The starting design is a 68-residue minibinder with three helices, set against a bacterial adenine phosphoribosyltransferase.

Target: MTDDILDLKKHIRTVNDFPIEGIKFRDITSLIETPLAFKKTCDEFIKLSKAFNATSVASIESRGFIFAGSISKDLLLPFVLARKPGKLPNETFIKDFDLEYGSTSIEIQKNTKLNSDDRVVIVDDLIATGGTALACADLIVDNFGVKKENILILAVIDLVELGGTQKIIDQGYKTRSLVYY

Starting design: MTIIEKGDATLAELSQMVAAGSEDKEKKHALMAEVVELYKKGNKKEKKELAKMMMKKGARAMYEVAYS

The two are predicted to dock like this:
């Protein structure tokens, strides 16, 4: 048996000048469609979640659900959905947050199985400015009483120059990404 | 309106649709296409500014449209 070492960054296709010249689009579809790379991605998130002693997984729709399902299934943890406005049935807690272009909200069902002593992993595919991940974390802290030190934000891709990871850290949350640009 | 002002307004509309969870894929793709057309018309400075604006203010929308 030869090398099993995978460099995940090699499996994230960069599409130069898409959608316009000067942009490097970091395309995760090549990673997801490569079985060994996809497995390695999920296994790394599972390792990080175990090391964190996670008791619940949350994810923001919809690309984060791909990875959250894998973590939840393998570790037998609850899978909590965070969705855009009006998408979830039943009563929800709502967190409004500002974007560079106006404001929006994110929702989690009130009847979900989150308690104040949970250790929550929030997973997404990509961190850009960090606003969406922070809103999800703040919603969980404010409405379910989870302590900030008991939240870990995971992403496949960190777009470092956009400052989202530093903003997350500055707000008191732990974060790890698998690939940095 | 200048190319930069039009680009900013178009990205703002797109980003708001994406953030709200709009399911109007045709409109979202049309707005992105408008930004691409504005980029093509811009001079060297405007092209650079539009690319920077897209990354700094519209990265989530850009990724959402690409996969929707």
């Amino acid at each position: 048996m030869t090398d099993d070492i995978l460099d995940l960054k090699k499996h994230i296709r960069t599409v130069n000048d898409f959608p316009i010249e000067g942009i490097k689009f970091r395309d995760i579809t090549s990673l997801i469609e490569t079985p060994l790379a996809f497995k390695k991605t999920c296994d790394e998130f599972i390792k990080l979640s175990k090391a964190f002693n996670a008791t619940s997984v949350a994810s923001i729709e919809s690309r984060g659900f791909i990875f959250a399902g894998s973590i939840s299934k393998d570790l037998l943890l609850p899978f909590v959905l965070a969705r855009k406005p009006g998408k979830l049935p039943n009563e929800t807690f709502i967190k409004d947050f500002d974007l560079e272009y106006g404001s929006t909200s994110i929702e989690i069902q009130k009847n979900t199985k989150l308690n104040s002593d949970d250790r929550v992993v929030i997973v997404d595919d990509l961190i850009a400015t960090g606003g969406t991940a922070l809103a999800c974390a703040d919603l969980i802290v404010d409405n379910f009483g989870v302590k900030k030190e008991n939240i870990l934000i995971l992403a496949v891709i960190d777009l470092v120059e956009l400052g989202g990871t530093q903003k997350i850290i500055d707000q008191g949350y732990k974060t790890r990404s698998l690939v940095y640009y | 309106m200048t190319i930069i002002e039009k680009g900013d307004a178009t990205l703002a509309e797109l980003s708001q649709m994406v953030a709200a969870g709009s399911e109007d894929k045709e409109k979202k793709h049309a707005l992105m296409a408008e930004v691409v057309e504005l980029y093509k018309k811009g001079n060297k400075k405007e092209k650079k500014e539009l690319a920077k604006m897209m990354m700094k203010k519209g990265a989530r929308a850009m990724y959402e449209v690409a996969y929707s």

Helix 1 lies along target Y101 and T104, and the following loop reaches target K87. Helices 2 and 3 cradle the target loop bearing P19, I20 and I23, while the end of helix 3 meets target F25, R63 and D124. Nothing here has been made or tested, so structures and binding effects alike are computed. Each candidate carries binder mutations and is compared with the parent sequence, the best design up to that point.

## Candidate 1

Is M54D/K57N/Y67E better than the parent, worse, or tied?

Prediction: Much worse. The binder cannot be placed reliably. In the parent, M54 covers target P19, I20 and I23, and Y67 rests against target F25, I28, T29 and R63. Small acids probably suit these largely nonpolar patches poorly.

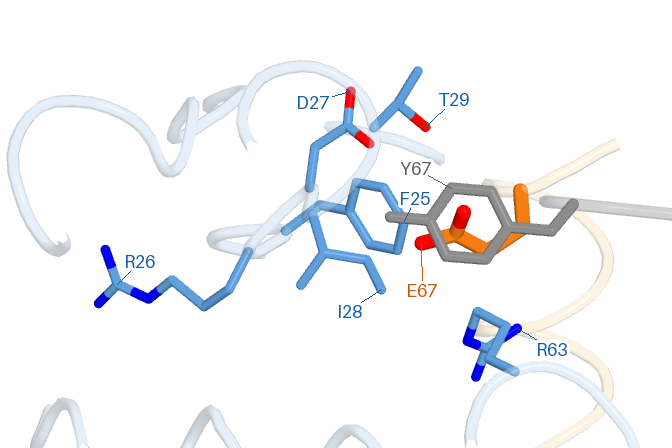
Y67E beside target F25, I28 and R63, with the old side chain gray, the new one orange and the target blue. These views use one predicted model apiece and draw its polar contacts as dashes; only those that persist from model to model count as bonds in the text.

## Candidate 2

Is D8W/G21E/A51V/M62V worth pursuing for binding?

Prediction: No, it should bind far worse, and its position is uncertain. The mutations remove D8's hydrogen bond to target Y101 and a flexible glycine beside target K87. They also put two valines, which helices tend to disfavor, against the target's P19–I23 loop. Any could contribute.

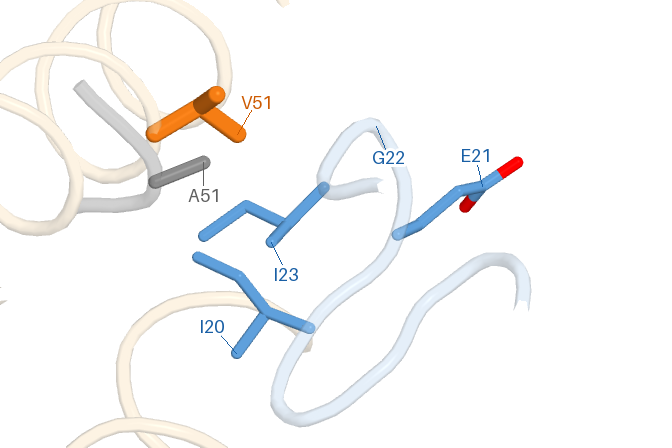
A51V near target I20, G22 and I23.

## Candidate 3

Should D8L/R60I/E64K bind more or less tightly than the parent?

Prediction: Far less tightly. Binder R60 loses its salt bridge to target D124 and its hydrogen bond to the L126 backbone, and isoleucine meets target L99 and E100 instead. K64 cannot replace the acid that paired with target R63, and helix 1 loses contacts too. Charge pairing appears to matter here.

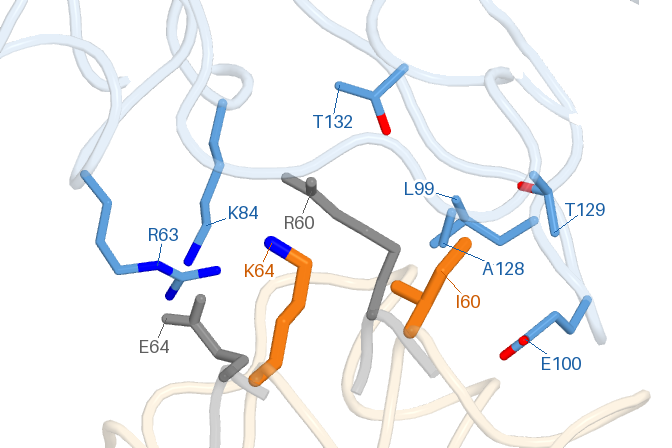
R60I and E64K among target R63, K84, L99 and E100.

## Candidate 4

Is V36A/M53L/A59Y/R60I a help, a hindrance or neither?

Prediction: A hindrance. Binder Y59 gains a hydrogen bond to the backbone of target R26, but binder Y63 loses its own. I60 again forfeits the bridge to target D124, and A36 only grazes target I20 where valine covered P19 and I20. These losses seem to outweigh the gains.

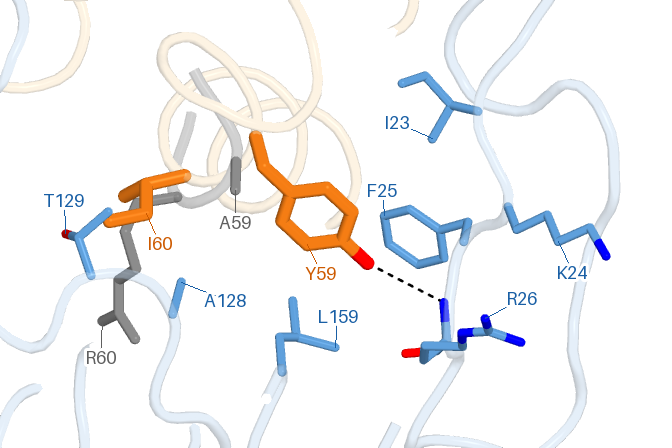
A59Y and R60I near target R26, A128 and L159.

## Candidate 5

How does M54I/K56E/M62L/Y63D look for binding?

Prediction: Poor; binding weakens. Binder I54 and L62 keep nonpolar contact with the target loop. Binder D63 pairs with target R63, but E64 stops doing so, and the tyrosine's contacts with target F25, R26 and L126 vanish. Losing that ring is a plausible cause.

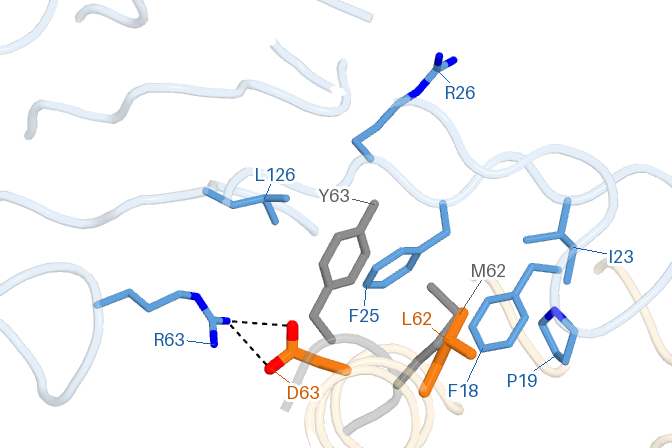
M62L and Y63D beside target P19, F25 and R63.

## Candidate 6

Is K56N/M62S/E64Q/Y67S better, worse or tied?

Prediction: Much worse, with no dependable binding arrangement. Serines replace two large side chains that covered target F25, and glutamine removes the charge that paired with target R63. Helix 3 probably has too little left to grip with.

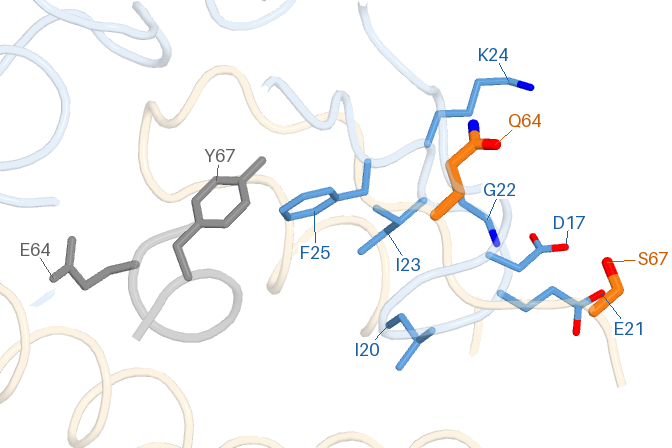
Y67S and E64Q laid onto the parent's pose, with target I23, K24 and F25.

## Candidate 7

Does A19L/M32F/R60K merit pursuing?

Prediction: No, it binds worse. Binder K60 keeps arginine's links to target D124 and L126, F32 still meets target P19, and L19 adds target L99. Although binder V36 slips off target P19, the contacts do not clearly explain the decline.

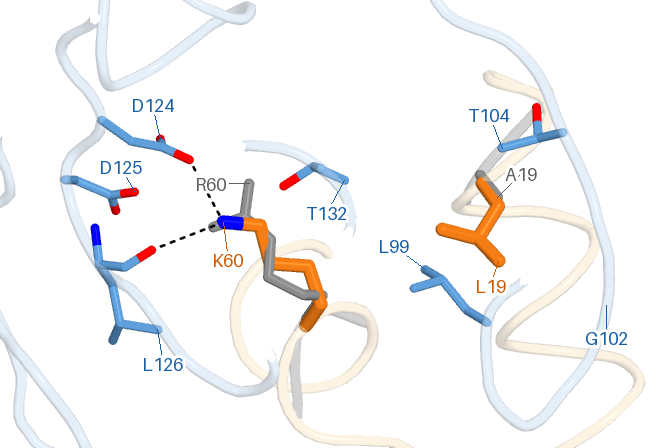
A19L and R60K with target L99, T104 and D124.

## Candidate 8

Would you expect A20Y/M55Y/Y67K to gain or lose affinity?

Prediction: It should lose a great deal, and no credible docking emerges. Bulky rings replace A20, which skimmed target K84 and P85, and M55, which touched target I23. Lysine at binder position 67 lacks a ring for target F25 and may repel target R63.

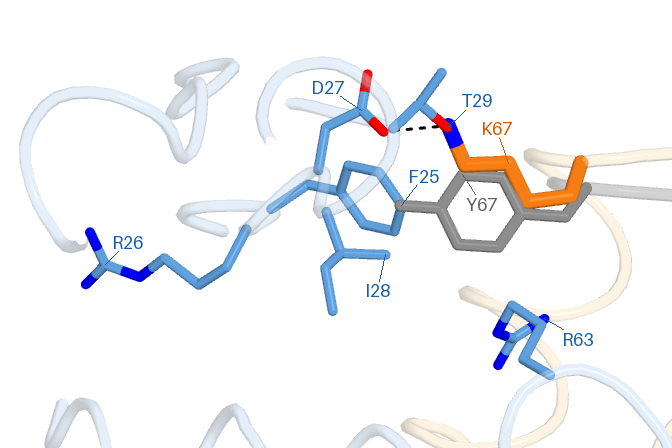
Y67K near target F25, D27 and R63.

## Candidate 9

What is your verdict on R60K/Y63M/E64R/Y67D?

Prediction: A major hindrance, leaving the binder's placement unresolved. Both tyrosines that met target F25 go, along with their side-chain hydrogen bonding capacity. Binder E64, formerly paired with target R63, becomes positive and probably repels it.

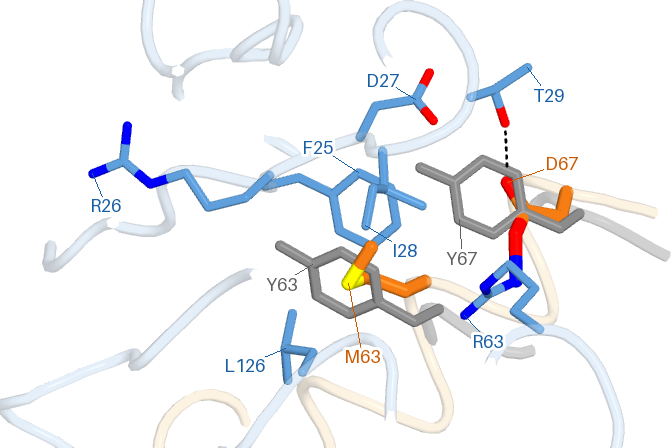
Y63M and Y67D beside target F25, R26 and R63.

## Candidate 10

What is the outlook for A12V/M32F/A51V/Y63E?

Prediction: Very poor; binding falls sharply. V12, F32 and V51 keep their target partners. Binder E63 bridges to target R63 but sits near the like-charged target D125 and loses the tyrosine's hold on target R26 and L126. Binder D8 and L11 also leave target Y101, so the damage may be spread out.

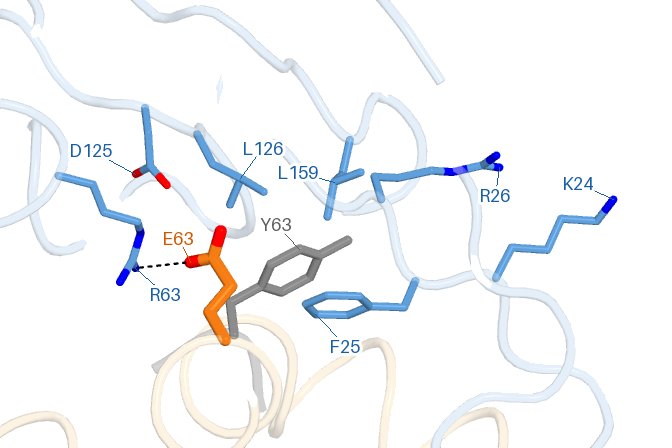
Y63E among target F25, R63 and D125.

## Candidate 11

Is E23R/L50V/M55Q better, worse or tied?

Prediction: Worse. Binder E23 formed a salt bridge with target K87, whereas arginine puts like charges together. Q55 only brushes target I23, and binder M32 and V36 lose target P19. Repulsion and looser packing are both plausible causes.

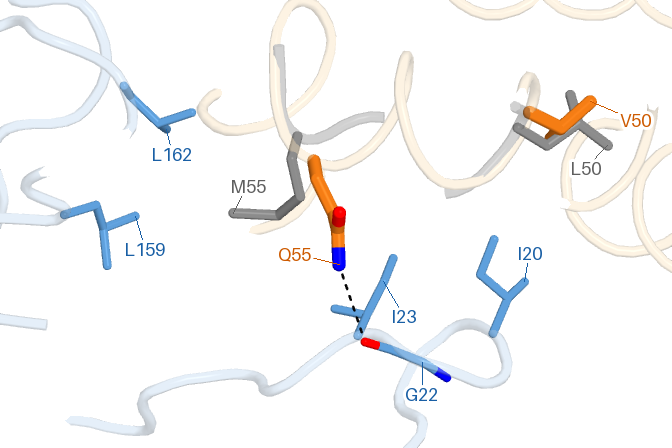
M55Q and L50V near target I20, I23 and L162.

## Candidate 12

Is V36Y/Y63Q/Y67K worth taking further?

Prediction: No, it binds far worse and finds no convincing fit. Flexible polar side chains replace both binder rings at target F25, and a tyrosine may crowd the space valine filled against target P19 and I20.

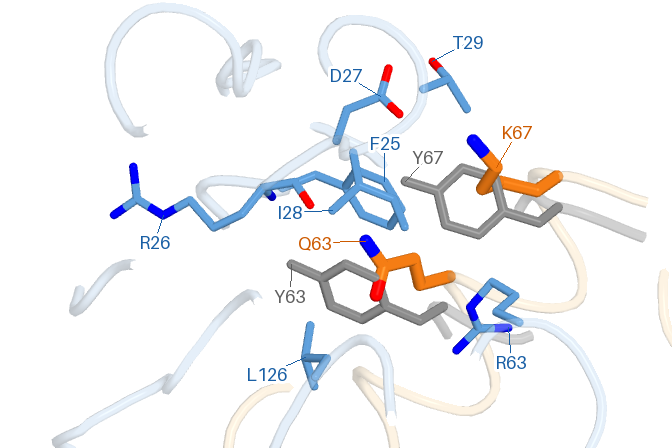
Y67K and Y63Q laid onto the parent's pose, near target F25, R26 and R63.

## Candidate 13

Should A19Q/A20W/L50F/Y67R bind better or worse than the parent?

Prediction: Far worse, with the complex poorly defined. Larger side chains replace the alanines near target T104 and the leucine near target I20. As in every earlier Y67 mutant, the modelled fit collapses, suggesting that this binder tyrosine is an anchor, though it never changes alone.

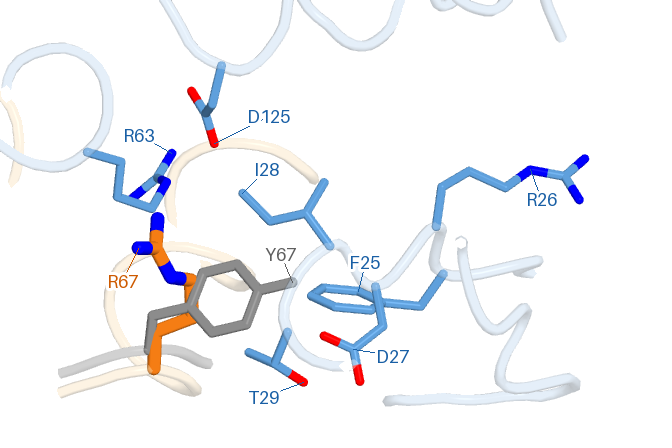
Y67R laid onto the parent's pose, near target F25, D27 and R63.

## Candidate 14

Does E23D/M55S/Y63I/Y67M help, hinder or do neither?

Prediction: It hinders greatly, and the binder has no clear position. D23 shortens the acid facing target K87, and S55 offers target I23 little surface. Isoleucine and methionine keep helix 3 hydrophobic, but may lack the flat shape and hydroxyl that suit the target's F25–I28 stretch.

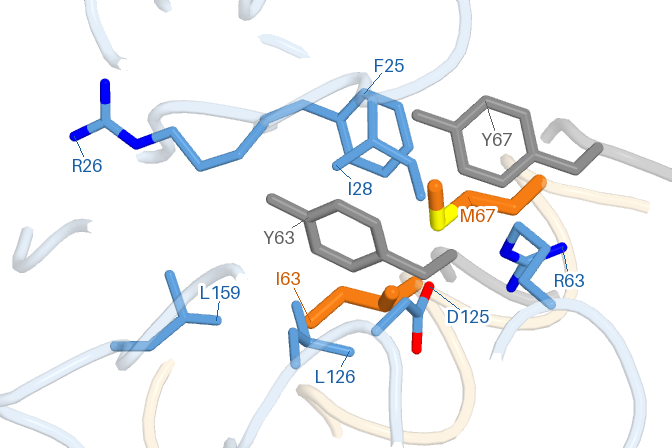
Y67M and Y63I beside target F25, I28 and L126.

## Candidate 15

How does binding look for L11Q/A12M/M32W/M54E?

Prediction: Poor; it deteriorates. Binder Q11 and M12 still touch target Y101, and W32 adds target F18. However, E54 keeps target I23 while losing P19 and I20, which fits a preference for a nonpolar side chain there. Binder G21 also loses its backbone bond to target K87.

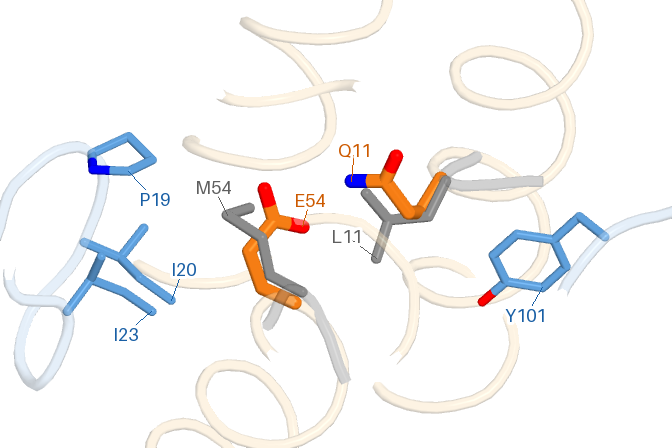
M54E and L11Q with target P19, I20, I23 and Y101.

## Candidate 16

Is A20S/Y39S/M62L better, worse or tied?

Prediction: Much better, and it becomes the parent sequence. Binder L62 keeps target P19 and F25 but releases I23, S39 keeps target I20 but releases E21, and S20 makes only glancing contact. Binder Q16 gains a hydrogen bond to the target S103 backbone, and E64 switches from target R63 to K84. The binder may seat more comfortably, but these contacts do not readily explain so large a gain. M62L also appears in the weaker candidate 5, so it is no guarantee.

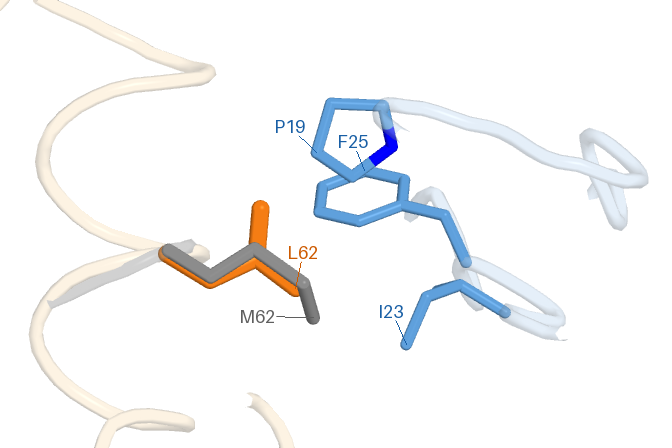
M62L beside target P19, I23 and F25.

## Candidate 17

Is adding Q16L/G58H/E64D/S68E to the new parent worthwhile?

Prediction: Yes, it binds better and becomes the parent sequence. Binder L16 trades the hydrogen bond to target S103 for contact with target Y101 and G102. H58 also meets target Y101, where glycine had no lasting contact. D64 bridges to both target R63 and K84, while E68 stays uninvolved. Fuller cover of the target's ring and shared charge pairing plausibly help, though no mutation is tested alone.

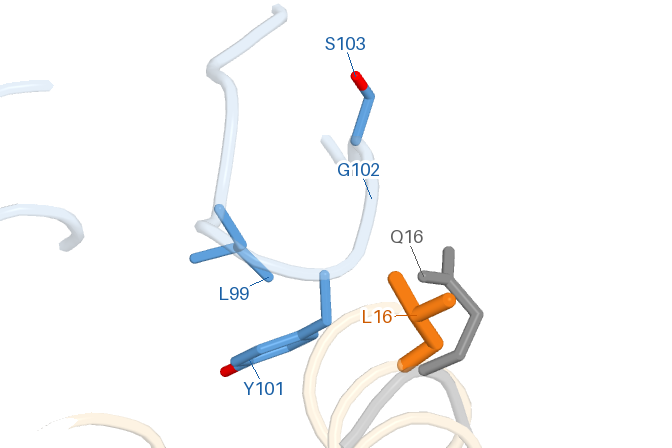
Q16L beside target Y101, G102 and S103.

## What the predictions favor

The best design overall is candidate 17, carrying Q16L/A20S/Y39S/G58H/M62L/E64D/S68E. It is predicted to bind far better than the starting design, with a confidently modelled interface.

Final design: MTIIEKGDATLAELSLMVASGSEDKEKKHALMAEVVELSKKGNKKEKKELAKMMMKKHARALYDVAYE

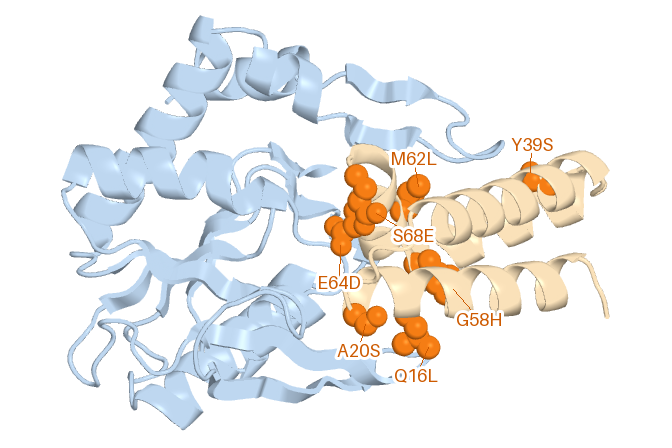
The final complex, with the target pale blue, the binder pale orange and the mutated side chains as orange spheres.

The predictions favor tyrosines at binder positions 63 and 67, which cover target F25 and hydrogen bond along R26–I28. Every candidate replacing either fares worse, though always alongside other mutations. The target's P19–I23 loop suits nonpolar side chains such as binder M32, V36, M54, M55 and L62, while target Y101 is well served by binder A12, S15, L16 and H58.

The favored charges are arginine at binder position 60 for target D124, an acid at 64 for target R63 and K84, and glutamate at 23 for target K87. The modelled results argue against reversing those acids, putting acids at binder positions 54, 63 or 67, or assuming that a larger side chain or an extra contact means tighter binding.